# Substitutions in an antibody Fv modelled against a Bacillota cupin domain

The starting design was an antibody Fv that sat mainly on the loops of its target, a cupin domain-containing protein from Bacillota, with the light chain also reaching a helix. All structures here were computed, and every judgement of binding came from a prediction about the interface, with nothing measured.

Target sequence: MENVKYVGKIDELPLIDCSEFIKGAEKRIIFGPGRFWDTHVMRCFKLAPGSVAPENQHPWEHQALCVGGKGKFVIGDTEYDIAGGSYMFVPGNIPHTFWNTSETEQLVIICIVPKEGDVNPLTASPEQKKFSFC

Starting design: VH: QVQLQESGPGLVKPSQTLSLTCSFSGFSLDTNDVAVGWIRQPSGKGLEWLAHILGDGEAEYNPSLKSRLTISKDTSKNQVSLKITSVTAADTAVYFCARATTEQVGFDSWGQGTLVTVSS VL: DIQMTQSTSSLSASVGDRVTITCRASQSVSGFFNWYQQKPGKAVKLLIYWAKSLHSGVPSRFSGSGSGTDYTLTISSLQQEDFATYFCQQTFSIPWTFGQGTKLEIK

This is the structural model for those sequences.
């Protein structure tokens, strides 16, 4: 019945260019609605050297994992060093930002949000796409 | 094996309501990661998006036509319908239905199209 | 509404040529951008989505590039079956809009 690919490589998934929202950022969706997980979206972000995610704040949480590279992650008023193997939890409604501190390597982050945190692009407004899609 | 097929009246008189049906197979329209939409093409011209509907019945309409359009679905029959009221010669076109997904945010499977002519 | 402009409506080329087709959006569409192929009497085919991603079953001679407002479809070595009309589309903002098309003809 199913010829579903249960195992694959992240770099073979469709590239979503987020550079207008996060300069130097690549996004790939690993799991989400229509891809093995109906309630949440798992995203892979790759940030080029010097890339900074702008400060963001929203009602939903992030559960995140750094799989490679190094950087900093600010949650509320506290700054943390992150590297491969780090995990990060961002509570709802708490300001947060992160950036790549390497001059030579990508920062690679897996991020999980509820499905409303990666808005449905079939119905979302341009403003929602800028805020919640990346 | 995703397939979509349009059916319609062929000929409609001005001021009447145009009704189109899209019958599809190989996927379900019961979640919000999939939509079925309608696109039309007047002879020798470009493509115009009309509307699309998601699995929960939420729909998006082309604002320039919204007052004349109704899109609806019958999940048990794997069908999506489009109605266009008060048609004129400007509504003469080939009408396509197509599937969109959140993965691609684009129409990845199209029907063959059905010609509708508005003529007295 | 976001207008999609394909500056060339018709293009003549020979088998084996490298062909580029351009599309400009009236404002940034942030990679919410697709290319389609249409042949007479046939269903429209998705070629490229997310500006650069090749749809399943599409030959590797097709590629997409661009960002923001300016996008390009390239066919690296034109084949006989590639003579068709090509449409760009944005899906950033409702209404979703298409370019007027570029017809690729045999020289």
């Amino acid at each position: 019945m199913e010829n579903v690919k249960y195992v694959g490589k992240i770099d073979e998934l469709p590239l979503i260019d987020c550079s207008e929202f996060i300069k130097g950022a690549e996004k790939r969706i690993i799991f989400g609605p229509g891809r093995f997980w109906d309630t949440h979206v798992m995203r892979c972000f790759k940030l080029a050297p010097g890339s900074v995610a702008p400060e963001n704040q929203h009602p939903w949480e992030h559960q995140a994992l750094c799989v490679g590279g190094k950087g900093k992650f600010v949650i509320g008023d506290t700054e943390y060093d992150i590297a491969g193997g780090s995990y990060m939890f961002v509570p709802g409604n708490i300001p947060h930002t992160f950036w790549n501190t390497s001059e030579t390597e990508q920062l690679v982050i897996i991020c999980i949000v509820p499905k409303e945190g990666d808005v449905n692009p079939l119905t979302a407004s341009p403003e929602q796409k800028k805020f919640s899609f990346c | 094996q995703v397939q979509l097929q349009e059916s319609g009246p062929g000929l409609v008189k001005p001021s009447q309501t145009l009704s189109l049906t899209c019958s599809f197979s190989g996927f379900s329209l019961d979640t919000n990661d999939v939509a079925v939409g309608w696109i039309r093409q007047p002879s020798g011209k470009g493509l115009e998006w009309l509307a699309h509907i998601l699995g929960d019945g939420e729909a998006e309409y082309n604002p320039s036509l919204k007052s004349r359009l109704t899109i609806s679905k019958d999940t048990s029959k794997n069908q999506v319908s489009l109605k266009i009221t008060s048609v004129t010669a400007a509504d003469t076109a080939v009408y396509f239905c197509a599937r969109a997904t959140t993965e691609q945010v684009g129409f990845d499977s199209w029907g063959q199209g059905t010609l509708v002519t508005v003529s007295s | 509404d976001i207008q999609m402009t394909q500056s060339t409506s018709s293009l003549s080329a020979s088998v084996g040529d490298r062909v580029t087709i351009t599309c400009r959006a009236s404002q940034s569409v942030s990679g919410f951008f697709n290319w389609y192929q249409q042949k007479p009497g046939k269903a429209v085919k998705l070629l490229i989505y997310w500006a650069k991603s090749l749809h399943s079953g599409v030959p590797s001679r097709f590629s997409g590039s661009g960002s923001g407002t300016d996008y390009t479809l390239t066919i690296s070595s034109l084949q006989q079956e590639d003579f068709a009309t090509y449409f760009c589309q944005q899906t950033f903002s409702i209404p979703w809009t298409f370019g007027q098309g570029t017809k690729l003809e045999i020289k």

Binder residues carry H: for heavy or L: for light and are numbered sequentially along each chain; target residues have no prefix.

The heavy chain gathered around the target loop from Asn120 to Thr123. H:Thr102 and H:Val105 lay against Pro121, H:His52 hydrogen-bonded to the Leu122 backbone, and other CDR-H2 residues covered Thr123. In the light chain, L:Phe92 rested on the helix bearing Pro126, Lys129 and Lys130, L:Trp50 bridged Ile16 and Phe133, and CDR-L1 serines hydrogen-bonded to Glu20.

## Round 1: H:N32H + H:V105W

H:N32H + H:V105W produced a large predicted loss against the starting design. H:Asn32 had made a backbone hydrogen bond to Asn120, and H:Val105 had touched Pro121. The variant could not be placed reliably, so its contacts were unknown. Tryptophan may have overfilled the space beside Pro121, although neither substitution was tested alone.

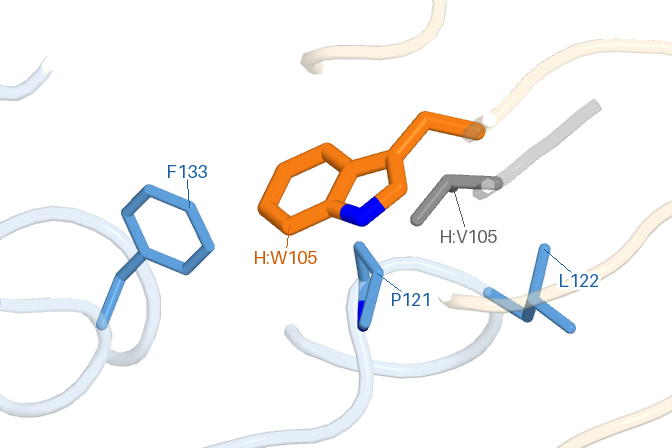
H:V105W near Pro121, Leu122 and Phe133, with the old side chain gray, the new one orange and target residues blue. In every panel, a dashed line is a polar contact in that particular model; only those that persist from model to model count as bonds in the text.

## Round 2: L:S30Y + L:W96L

With L:S30Y + L:W96L, predicted binding stayed about level, and the pair was not kept. L:Tyr30 gave up serine's hydrogen bond to Glu20, retained contact with Phe21 and reached Lys130. In CDR-L3, the smaller L:Leu96 lost tryptophan's contact with Leu122.

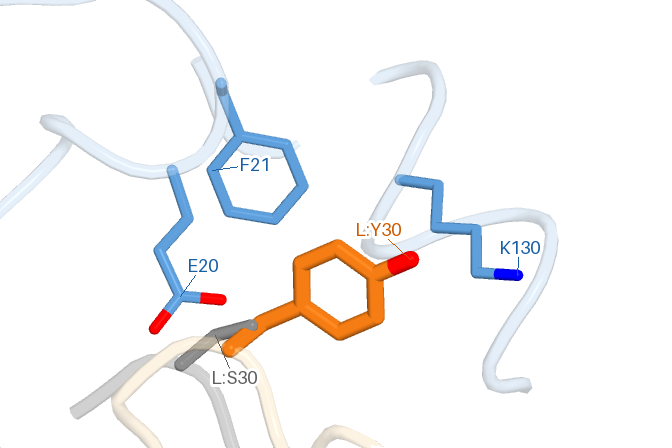
L:S30Y beside Glu20, Phe21 and Lys130.

## Round 3: L:S30Y

L:S30Y alone made no appreciable predicted difference, leaving the starting design as the running best. The ring again met Phe21 and Lys130, perhaps just repaying the lost Glu20 bond. Comparison with round 2 suggested that L:Trp96 contributed little.

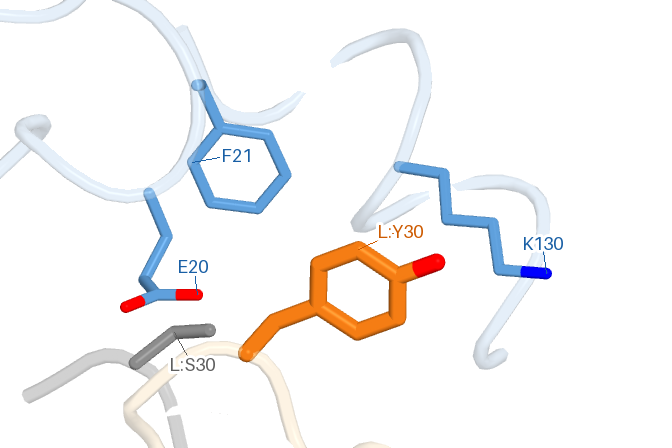
The single substitution L:S30Y with Glu20, Phe21 and Lys130.

## Round 4: H:D33L + H:V34I

The CDR-H1 pair H:D33L + H:V34I was predicted to be neutral and was set aside. H:Asp33 had touched Pro33 and Gly34 and hydrogen-bonded to the latter's backbone. Leucine only grazed Leu122, as did either residue at H:34. New light-chain contacts with Asp17 and Pro126 may have compensated, although L:Trp50 left Ile16.

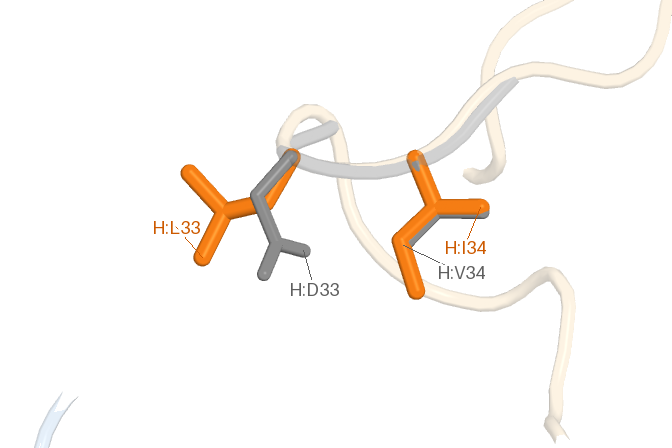
H:D33L + H:V34I, with the old binder laid onto the new pose and no target residue near enough to draw.

## Round 5: H:E60V + L:F92H

H:E60V + L:F92H led to a predicted loss. In CDR-H2, H:Val60 touched Thr123 as glutamate had. In CDR-L3, L:His92 kept the Pro126 contact and its backbone hydrogen bond to Lys129 but no longer packed against Lys129 or Lys130. The more hydrophobic phenylalanine probably suited the lysines' hydrocarbon stems better.

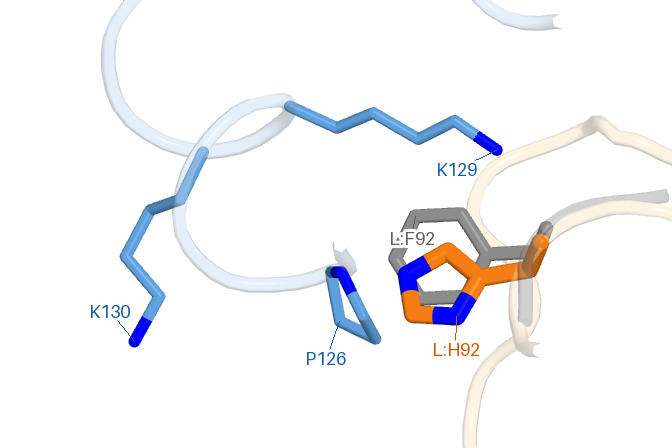
L:F92H with Pro126, Lys129 and Lys130.

## Round 6: H:E60N + L:S53F

After H:E60N + L:S53F, the prediction was essentially unchanged, and the running best stood. H:Asn60 and nearby H:Glu58 gained hydrogen bonds to Thr123, while L:Phe53 lay against Leu13 and Pro14, a stretch serine had only brushed. Contacts from L:Ser30 to Phe21 and from L:Trp50 to Phe133 disappeared, possibly cancelling these additions.

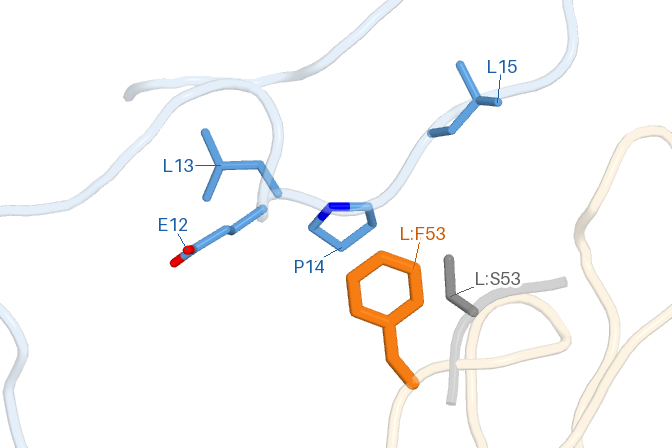
L:S53F alongside Glu12, Leu13, Pro14 and Leu15.

## Round 7: L:F32Y + L:F92E

Combining L:F32Y + L:F92E brought a predicted loss. L:Tyr32 still met Lys129, but both it and L:Trp50 lost Phe133. L:Glu92 kept the backbone bond yet shed the packing on both lysines, and formed no salt bridge despite its complementary charge. Together with round 5, this suggested that the helix preferred a nonpolar ring, though neither round isolated L:92.

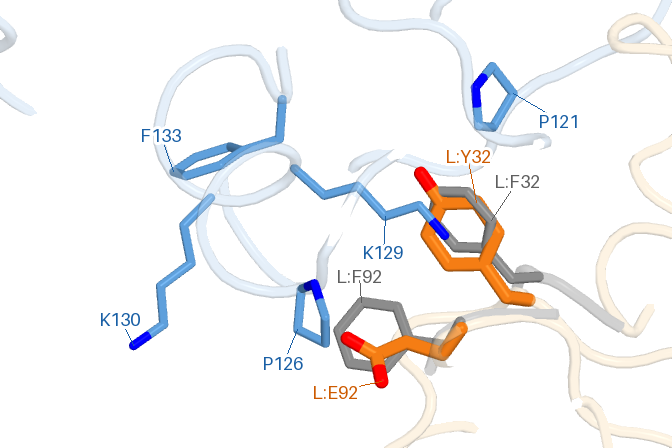
L:F32Y + L:F92E among Pro121, Pro126, Lys129, Lys130 and Phe133.

## Round 8: H:V36I + H:E103Q

H:V36I + H:E103Q yielded a predicted gain and became the running best. In CDR-H3, H:Glu103 had hardly reached Pro14 and Arg35; glutamine settled against Pro14 and hydrogen-bonded to the Ile29 backbone. An amide can donate to a backbone carbonyl, which a carboxylate cannot, making this a plausible cause. H:36 had no stable target contact before or after, but an indirect effect remained possible. Elsewhere, L:Ser30 loosened from Phe21.

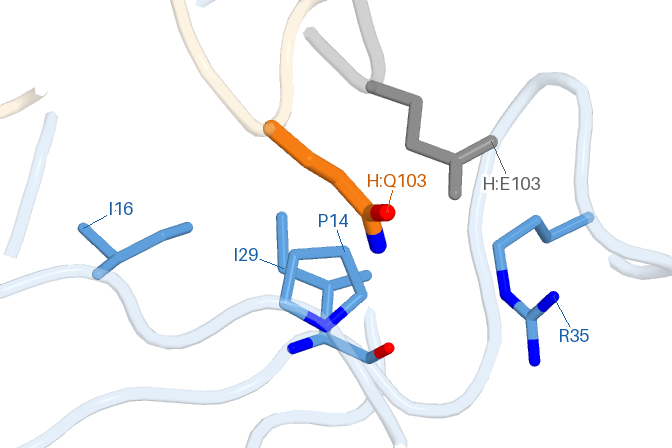
H:E103Q with Pro14, Ile16, Ile29 and Arg35.

## Round 9: H:N32D + L:W50F

H:N32D + L:W50F gave neither a predicted gain nor a loss and was not retained. H:Asp32 preserved the bond to Asn120, which ran through the binder's backbone. L:Phe50 spanned Ile16 and Phe133 as tryptophan had, suggesting that a smaller aromatic ring sufficed in CDR-L2.

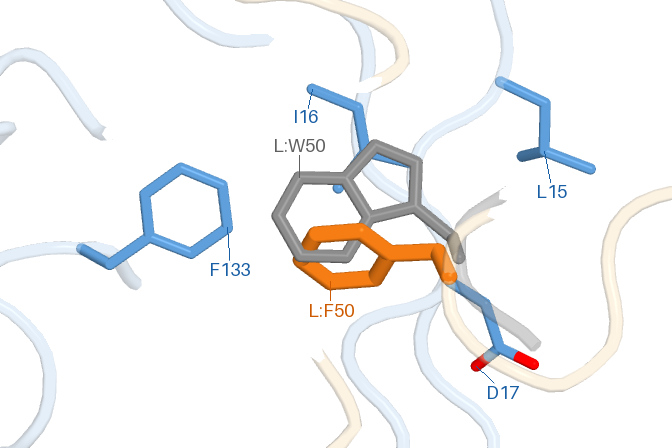
L:W50F near Leu15, Ile16, Asp17 and Phe133.

## Round 10: H:L54S + L:W50V

For H:L54S + L:W50V, the predicted loss was large, and no dependable pose emerged. H:Leu54 had covered Leu122 and Thr123, and L:Trp50 had covered Ile16 and Phe133. Shortening both probably stripped hydrophobic packing from separate patches, with each substitution's share unknown.

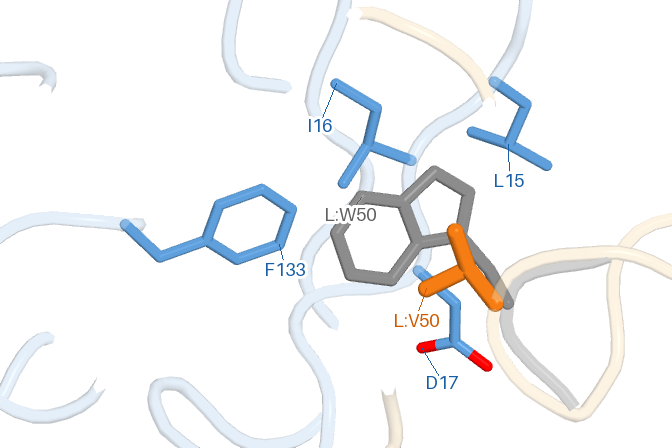
L:W50V near Leu15, Ile16, Asp17 and Phe133.

## Round 11: H:T102S

The single CDR-H3 substitution H:T102S delivered a predicted gain and was carried forward. Serine touched Pro121 and Leu122 just as threonine had, while L:Tyr49 picked up contact with Pro14. Removing a methyl group may have eased the fit, but the local contacts did not explain the gain.

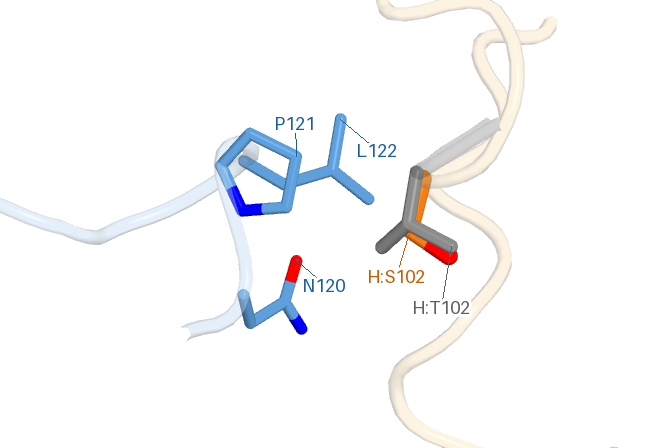
H:T102S beside Asn120, Pro121 and Leu122.

## Round 12: H:E60M + L:S30Y

From H:E60M + L:S30Y came a predicted gain, and both joined the running best. H:Met60 kept the Thr123 contact with a long, uncharged side chain. L:Ser30 by then only skimmed Glu20 and Phe21, whereas tyrosine packed against Phe21 and Lys130. Because L:S30Y had been neutral earlier, the gain may have reflected methionine, or the fact that serine no longer had a hydrogen bond to lose.

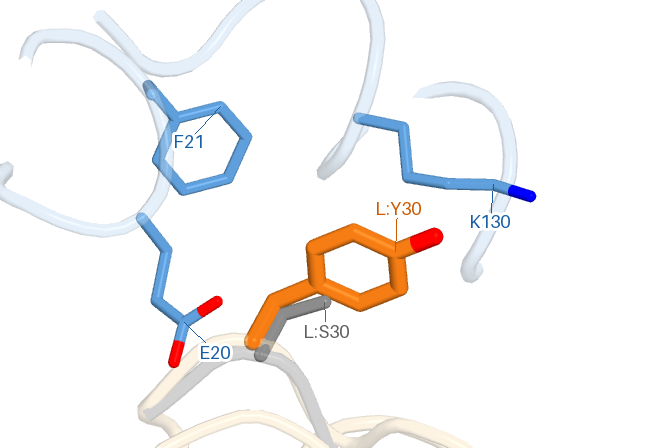
L:S30Y shown with Glu20, Phe21 and Lys130.

## Round 13: H:H52V + H:R99N

H:H52V + H:R99N resulted in a predicted loss. H:His52 had bonded to the Leu122 backbone, and H:Arg99 in CDR-H3 had formed a salt bridge with Glu2; neither replacement held a steady contact. Other heavy-chain contacts with Glu2, Gly34 and Thr123 also vanished, though L:Lys52 reached Asp17. One or both polar interactions probably helped seat the heavy chain.

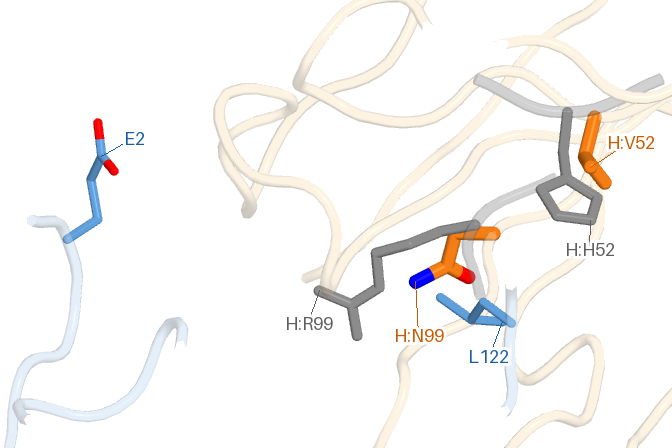
H:H52V + H:R99N with Glu2 and Leu122.

## Round 14: L:Y30D + L:T91D

Introducing L:Y30D + L:T91D caused a large predicted loss. L:Asp30 exchanged the packing on Phe21 and Lys130 for a negative charge close to Glu20, a likely source of repulsion. L:Gly68 lost its bond to Glu20, and L:Tyr49 left Pro14. L:Asp91 kept threonine's backbone bond to Lys129, although a cost there could not be excluded.

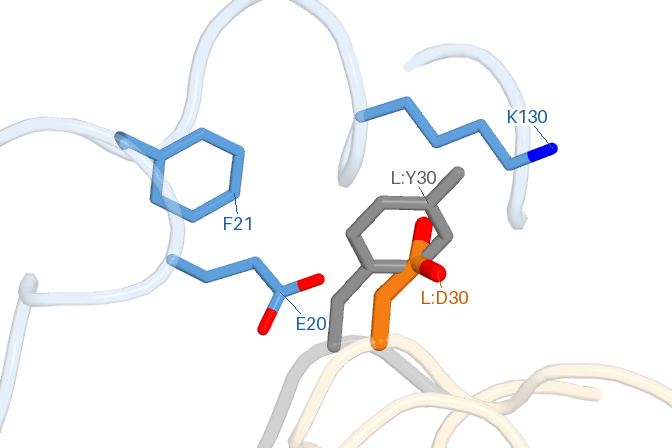
L:Y30D beside Glu20, Phe21 and Lys130.

## Round 15: H:Q104I + L:I94Q

H:Q104I + L:I94Q registered a predicted gain and was kept. Neither original residue had steadily engaged the target. H:Ile104 in CDR-H3 now offered a nonpolar surface to Pro14, and L:Gln94 in CDR-L3 hydrogen-bonded to the Leu122 backbone. Either or both could have accounted for the gain.

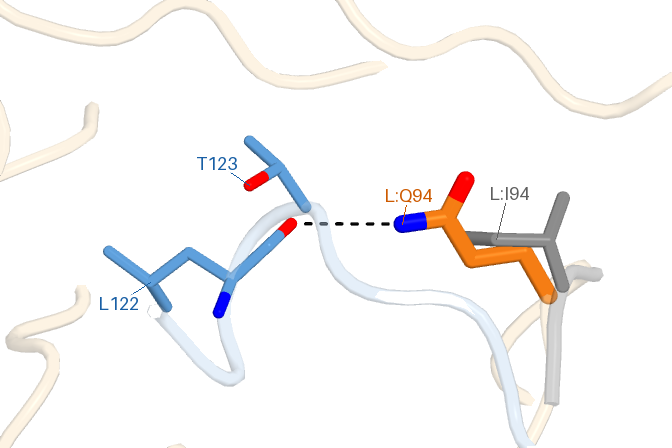
L:I94Q next to Leu122 and Thr123.

## The final design and what the predictions favored

The round 15 design was the best overall, with a confidently modelled interface and a large predicted gain over the start. It carried H:V36I + H:E60M + H:T102S + H:E103Q + H:Q104I + L:S30Y + L:I94Q.

Final design: VH: QVQLQESGPGLVKPSQTLSLTCSFSGFSLDTNDVAIGWIRQPSGKGLEWLAHILGDGEAMYNPSLKSRLTISKDTSKNQVSLKITSVTAADTAVYFCARATSQIVGFDSWGQGTLVTVSS VL: DIQMTQSTSSLSASVGDRVTITCRASQSVYGFFNWYQQKPGKAVKLLIYWAKSLHSGVPSRFSGSGSGTDYTLTISSLQQEDFATYFCQQTFSQPWTFGQGTKLEIK

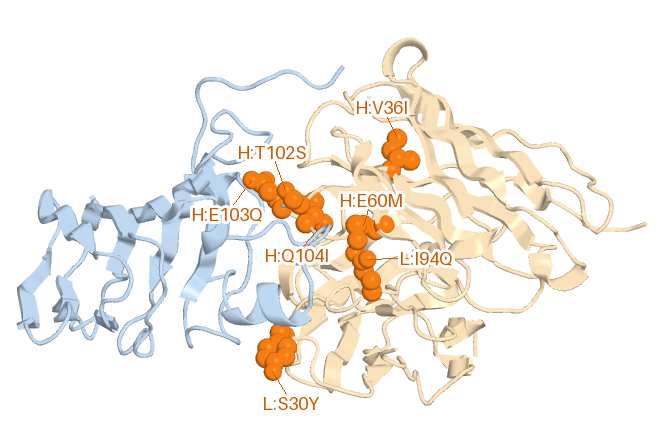
The whole final complex, with the target pale blue, the binder pale orange and side chains differing from the start as orange spheres.

The predictions favored light-chain aromatics on the target's nonpolar surfaces: phenylalanine at L:92 against the helix lysines, tryptophan or phenylalanine at L:50 across Ile16 and Phe133, and, depending on context, tyrosine at L:30. Around Pro121 to Thr123, they favored a small serine at H:102, nonpolar residues at H:54, H:60 and H:105, and partners for the Leu122 backbone at H:52 and L:94. Near Pro14, the preferred designs had a neutral amide at H:103 and a hydrophobic residue at H:104, while H:Arg99 paired with Glu2.

Predicted losses accompanied acidic residues at L:30, L:91 or L:92, histidine at L:92, bulk at H:105, shortening at H:54 and L:50, and removal of H:His52 and H:Arg99. These were the changes to avoid, with the caution that all came from paired substitutions; only H:T102S showed a predicted gain on its own.